Client: Which surface of the target does this binder cover? The target is a DGC domain protein from the Asgard group, and the binder is a 92-residue minibinder.

Target: MAQFIKNKVGIIACSGEELVGGTITRAAARLVVEKLRPDSTIILCQPLFMAGGLERHGGQEERNFAKDHPTITIEGCREECVRWAVERYSGPVAATISVDEILKEQPGLKPLAREELDADGLKVAQLLAMKIADKVDELMDKDRDMKKNEE

Starting binder: GLAELARRVAEGDPRAIAEVVSLPDIMERYLDPEGRFFFEVYAESKIEILRERGDSLATAKSHLRQLLRAFERRAPGRIPEELRELIEEARQ

The predicted pose of the binder on its target:
């Protein structure tokens, strides 16, 4: 277990295939895991997380990770299906961050493209990724503080 | 249409629920092997959401639309006749 300490926080995005917000959440998650916090995060796959026949598709490993690690859900819309899935199959979510939060803060951004991000979609994804990275830092600091108190 | 199917699912109509859970079997016949694998995982996730949260009209409509559009994307030009109206409405 100690050998995986750098992949501590799970990031799970919306699987909405024809949803502008879904595409944005997946792009943001990739930015976090590949660029912003590659040593502290891992992507979990929402469809594999939920699929029946878990052993044949690897879904049990995703659910086990979310049970044992703090997990952030990234929502593409108000339905919060990612949060629902984690809470149903694994346990409490460490945080939920929504595309809608960014859009409320940036009313001039109007992403429209559903399959490939347009310029506004890329900007929303970048802002969302920064918010996710901040939450990752908060969770990692909290874990470090708890270990100090246990000594 | 799609709106009517979603409404019947949200109301708990057993026949509508049976229609929804049968959609992946109907669609699967028109996919290449790679598309079939992806659609199987994706479709199972959407059916699970519809079973557990389909009592909300917004949820039922959203995930039915997502399922239908994902199928069309994986099987362009191979729309089954029995699903044609649903796919056309999902494009909206």
């Amino acid at each position: 277990m100690a050998q995986f300490i750098k992949n501590k926080v799970g990031i799970i995005a919306c699987s909405g295939e024809e949803l502008v917000g879904g595409t944005i959440t997946r792009a943001a998650a990739r930015l976090v895991v590949e660029k912003l916090r590659p040593d502290s995060t891992i992507i979990l796959c929402q469809p594999l997380f939920m699929a029946g026949g878990l052993e044949r598709h690897g879904g049990q490993e995703e659910r086990n990770f979310a049970k044992d690690h703090p997990t952030i859900t990234i929502e593409g819309c108000r339905e919060e299906c990612v949060r629902w899935a984690v809470e149903r199959y694994s346990g409490p979510v460490a945080a939920t961050i929504s595309v809608d939060e960014i859009l409320k803060e940036q009313p001039g951004l109007k992403p429209l493209a559903r399959e490939e991000l347009d310029a506004d979609g890329l900007k929303v994804a970048q802002l969302l990724a920064m918010k996710i990275a901040d939450k990752v830092d908060e969770l990692m600091d909290k874990d470090r503080d708890m270990k100090k108190n246990e000594e | 249409g799609l709106a009517e199917l979603a409404r019947r699912v949200a109301e708990g109509d057993p026949r509508a629920i049976a229609e929804v859970v049968s959609l992946p079997d109907i669609m699967e016949r028109y996919l290449d092997p790679e598309g079939r694998f992806f659609f199987e995982v994706y479709a199972e996730s959407k059916i699970e959401i519809l079973r557990e949260r389909g009592d909300s009209l917004a949820t039922a409509k959203s995930h039915l639309r997502q399922l239908l559009r994902a199928f069309e994307r994986r099987a362009p030009g191979r729309i089954p006749e029995e699903l044609r109206e649903l796919i056309e409405e999902a494009r909206q």

Consultant: It covers acidic target loops around E17, E18 and E79, and a helical patch containing P47, M50, H57, C81, W84 and R88. The binder meets them with helices 3 and 4. The structures and the effects of edits are all computed predictions, not measurements.

Client: In the first trial, are binder edits E48M and R69E likely to make it stickier?

Consultant: No, likely less sticky. Binder E48 touches target M50 and hydrogen-bonds to Y89, while binder R69 forms a salt bridge with target E18. The variant has no reliable placement, so repulsion between the new glutamate and target E18 is only an inference. The starting design remains the current lead.

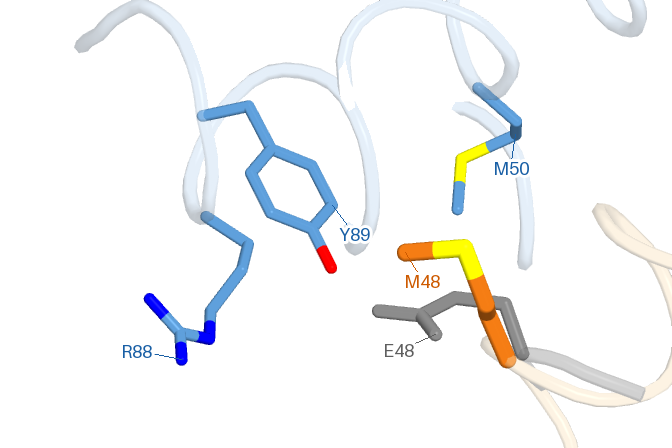
E48M is shown near target M50, R88 and Y89, with the old side chain gray, the new one orange and target residues blue. Each close-up shows one of several predicted models, with close polar atoms joined by dashes; some don't hold up in repeat predictions, and the text doesn't count them.

Client: How would L31K with H63F change engagement?

Consultant: Predicted engagement weakens. Binder L31, in a loop, has no lasting target contact, and H63 only grazes target C81. Those sparse contacts don't explain the loss, and the new arrangement is uncertain.

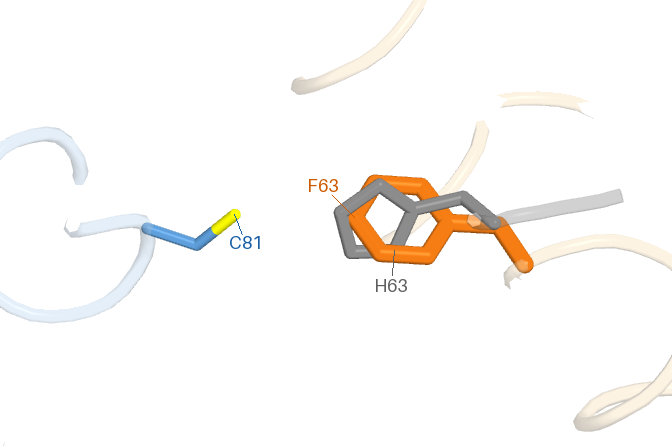
H63F is shown beside target C81.

Client: Quick question: do Y42S and A58K improve predicted binding?

Consultant: No, it is predicted to worsen. Binder Y42 rests against target S15 and E17 and hydrogen-bonds to their backbone, while binder A58 brushes target E79. Serine probably lacks tyrosine's reach, though the variant's contacts are unresolved.

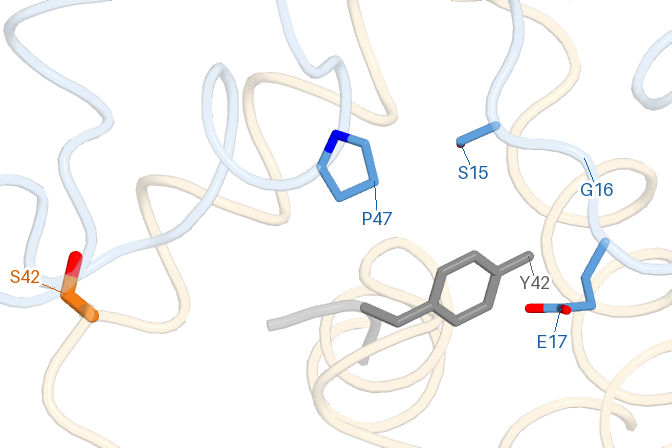
Y42S is overlaid on the earlier pose, near target S15, E17 and P47.

Client: Are E44N and Q66T likely to make it stickier?

Consultant: No, likely less sticky. Binder E44 pairs with target R56, and binder Q66 lies against target G16. The edits remove a charge and shorten both side chains, but without a dependable pose the cause stays open.

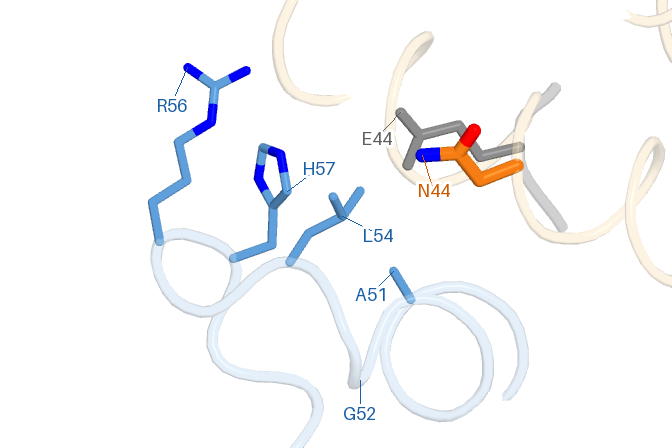
E44N is shown near target A51, R56 and H57.

Client: How would F37I with A70D change engagement?

Consultant: It is expected to weaken. Binder F37 and A70 just reach target H57 and E17, respectively. Aspartate may be repelled by that glutamate, although the variant cannot be placed with confidence.

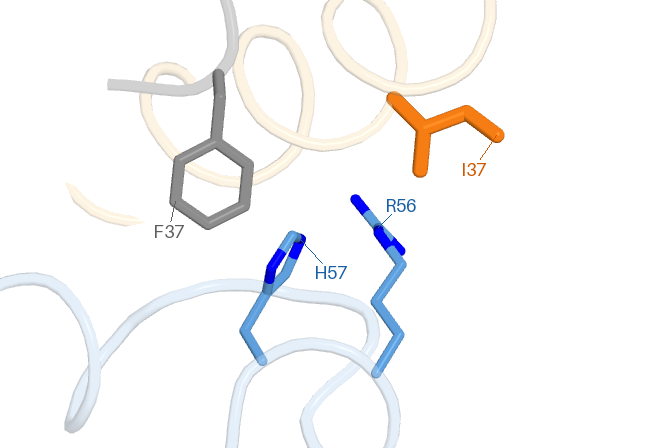
F37I is overlaid on the earlier pose, beside target R56 and H57.

Client: Do Y42F and E52R improve modelled binding?

Consultant: No, modelled binding is worse. Phenylalanine lacks the hydroxyl that binder Y42 offers the target backbone. Binder E52 touches target W84 and pairs with R88, so arginine would face a like charge. Either edit could hurt, and no clear pose emerges.

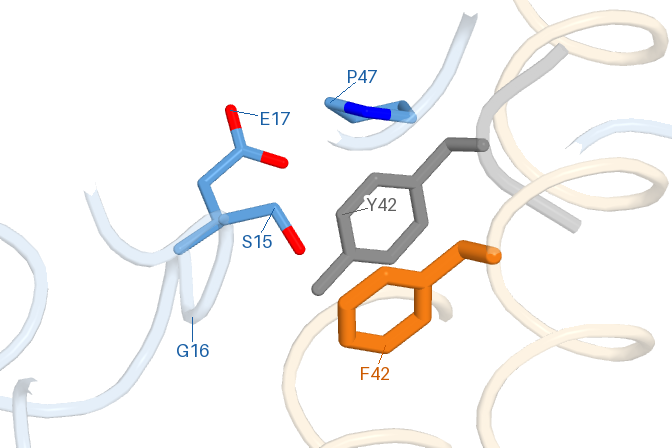
Y42F is shown near target S15, E17 and P47.

Client: Are F38Y and R91N likely to make it stickier?

Consultant: No, likely about unchanged. Binder F38 skims target E17, and tyrosine adds a hydrogen bond to it, perhaps offset by binder Y42 losing its packing against target S15. Binder position 91, in helix 5, makes no steady contact either way. The starting design is still the current lead.

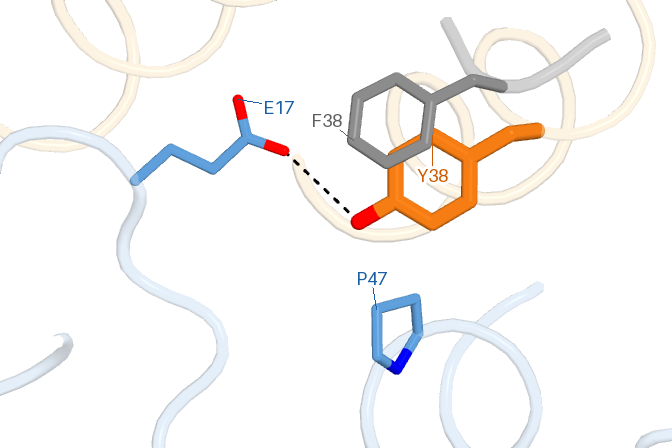
F38Y is shown with target E17 and P47.

Client: How would V41A with K46R change engagement?

Consultant: Predicted engagement strengthens greatly. In helix 3, binder V41 contacts target P47, L48 and H57, and alanine keeps P47 and H57. Binder K46 hardly reaches target S15, whereas arginine hydrogen-bonds to its side chain and backbone. Binder Q66 also gains a hydrogen bond to the target E17 backbone, while binder E44 loses its salt bridge to target R56.

The smaller alanine may let the helix settle while arginine anchors the target loop, but their contributions cannot be separated. Both edits pass into the current lead.

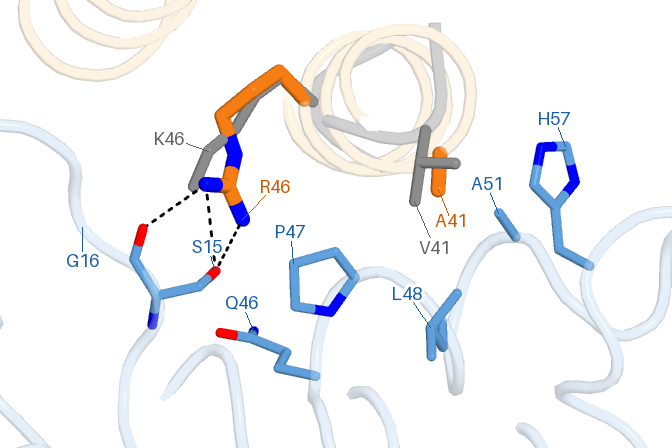
V41A and K46R are shown with target S15, P47, L48 and H57.

Client: Do P24R and A70F improve predicted binding over that design?

Consultant: Yes, predicted binding goes up. Binder position 24, in helix 2, has no stable contact before or after. Binder A70 already touches target E17, and phenylalanine plausibly covers more of that glutamate's carbon chain. Binder F37 also gains contact with target R56. The current lead takes both edits.

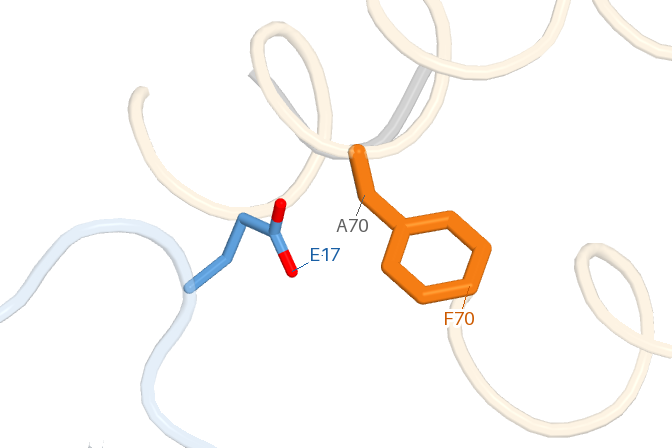
A70F is shown beside target E17.

Client: Are I49V and Q66N likely to make it stickier?

Consultant: No, likely far less sticky. Binder I49 nestles against target M50 and C81, which valine scarcely reaches. Binder Q66 lies along target G16, E17 and L19; asparagine still hydrogen-bonds to the loop backbone but packs only against G16. Binder Y42 also loses its bond to target E17. Despite new contacts elsewhere, the shorter side chains seem to loosen the fit.

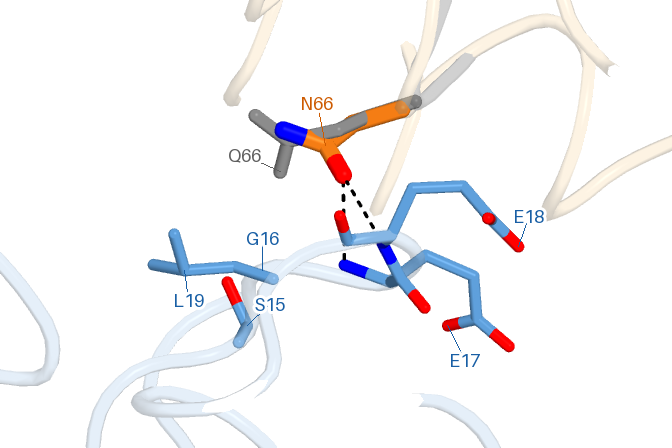
Q66N is shown along target G16, E17, E18 and L19.

Client: How would F37Y with R53M change engagement?

Consultant: Modelled engagement weakens sharply. At binder position 37, tyrosine keeps target H57 but loses R56. Methionine preserves binder R53's packing against target C81 and W84, but not its hydrogen bond to the E79 backbone. Packing alone may be insufficient there, though either edit could be responsible.

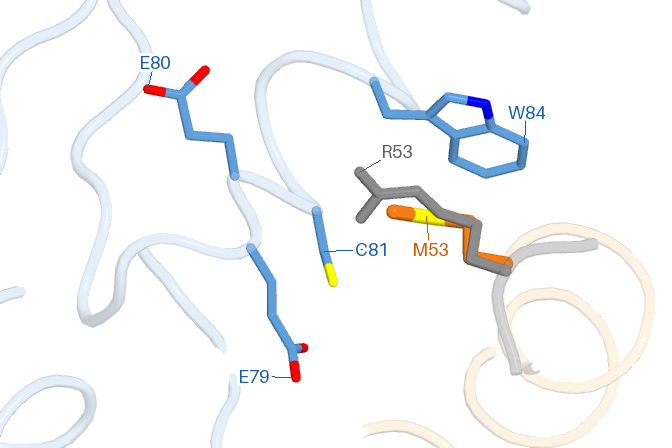
R53M is shown with target E79, C81 and W84.

Client: Quick question: do F70V and R73F improve predicted binding?

Consultant: No, it is predicted to be far worse. Valine, like binder F70, touches target E17. Binder R73 forms salt bridges with target E17, E18 and E115, whereas phenylalanine merely rests against E17 and E115. Binder R74 loses its bridge to target E17 too. This acidic cluster probably needs positive partners.

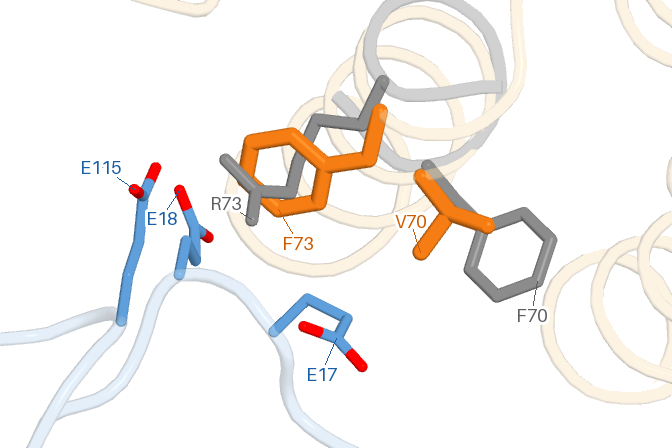
R73F and F70V are shown with target E17, E18 and E115.

Client: Are F37L and R69D likely to make it stickier?

Consultant: No, likely much less sticky. Binder F37 contacts target R56 and H57, and binder R69 pairs with target E18. The variant has no trustworthy pose. As with R69E, an acid facing target E18 is a plausible cause, but neither trial isolates it.

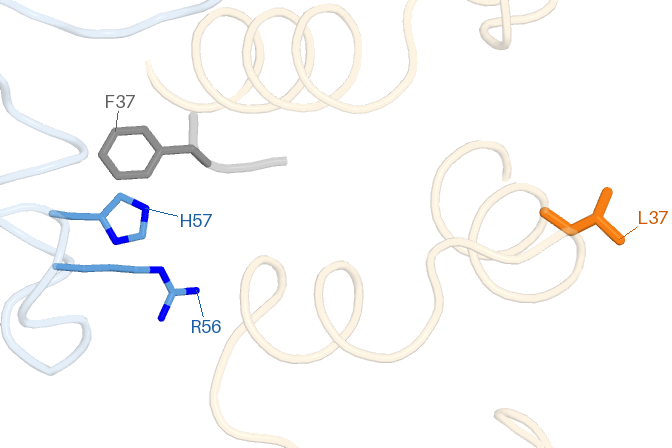
F37L is overlaid on the earlier pose, beside target R56 and H57.

Client: How would Y42W with T59V change engagement?

Consultant: It is expected to weaken greatly. Tryptophan keeps binder Y42's hydrogen bond to the backbone of target S15 but loses the one to E17. Valine touches target E79 as binder T59 does, but has no hydroxyl to bond with it. Both edits remove a polar contact, which may explain the drop.

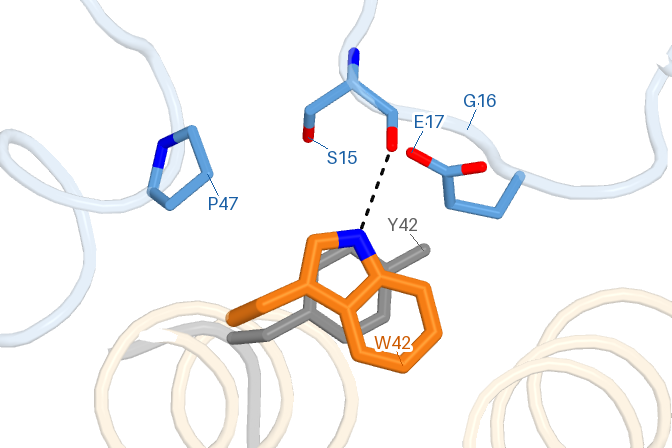
Y42W is shown near target S15, E17 and P47.

Client: Do R53L and R73Q improve computed binding?

Consultant: No, computed binding is far worse. Leucine retains binder R53's contact with target W84 but loses C81 and the E79 backbone bond. Glutamine replaces binder R73's salt bridges with hydrogen bonds to the same target glutamates. Together with the earlier trials, this suggests that neutral residues substitute poorly for at least one of these arginines.

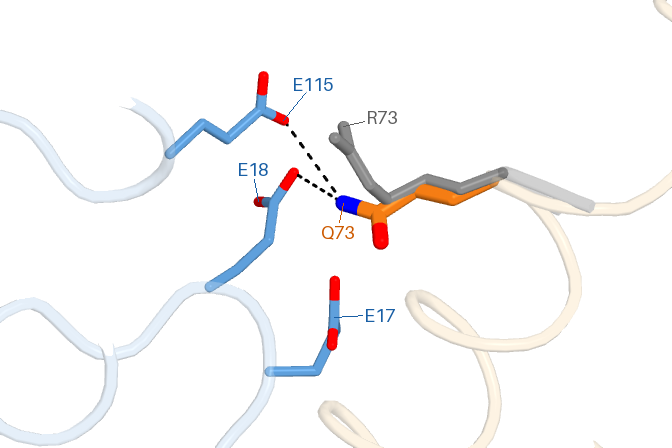
R73Q is shown with target E17, E18 and E115.

Client: Are E28A and E48V likely to make it stickier?

Consultant: Yes, likely stickier. Binder position 28, in helix 2, has no persistent contact in either form. Valine keeps binder E48's packing against target M50 and W84, giving up a salt bridge to R88 and a hydrogen bond to Y89. A compact nonpolar residue may suit that patch, or shedding negative charge may help near the acidic loops. The contacts alone don't explain the gain. Both edits join the current lead.

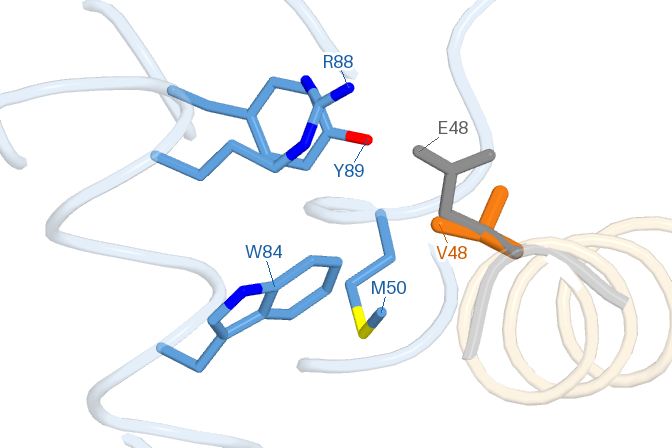
E48V is shown with target M50, W84, R88 and Y89.

Client: Which design comes out best overall?

Consultant: The one carrying P24R, E28A, V41A, K46R, E48V and A70F. It has a confidently modelled interface and is predicted to bind far better than the start.

Final binder: GLAELARRVAEGDPRAIAEVVSLRDIMARYLDPEGRFFFEAYAESRIVILRERGDSLATAKSHLRQLLRFFERRAPGRIPEELRELIEEARQ

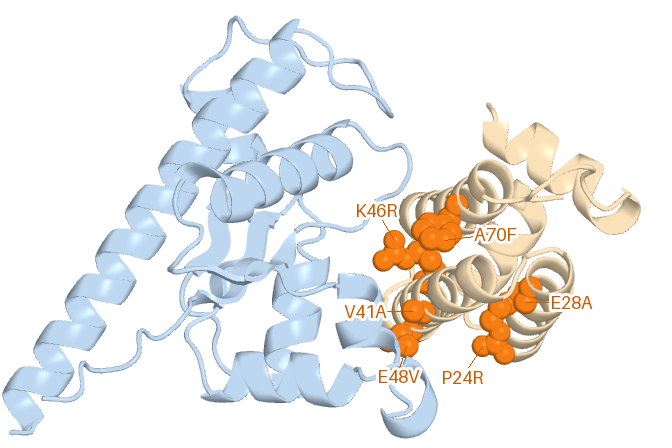
The whole final complex shows the target in pale blue and the binder in pale orange, with changed side chains as orange spheres.

Client: So what does this target want from a binder?

Consultant: On binder helix 3, the predictions favor a small residue at 41 against target P47 and H57, and nonpolar V48 and I49 around target M50. They also favor binder Y42, R46 and R53, whose side chains donate hydrogen bonds to the target's loops.

On binder helix 4, they favor a hydroxyl at 59 for target E79, glutamine at 66 along the loop, and phenylalanine at 70 over target E17. Binder R69, R73 and R74 supply positive charge to target E17 and E18.

Because the edits come in pairs, each preference is an inference. The predictions argue against acids at binder positions 69 and 70, neutral replacements for R53 and R73, shorter side chains at 49 and 66, and giving up the tyrosine at 42.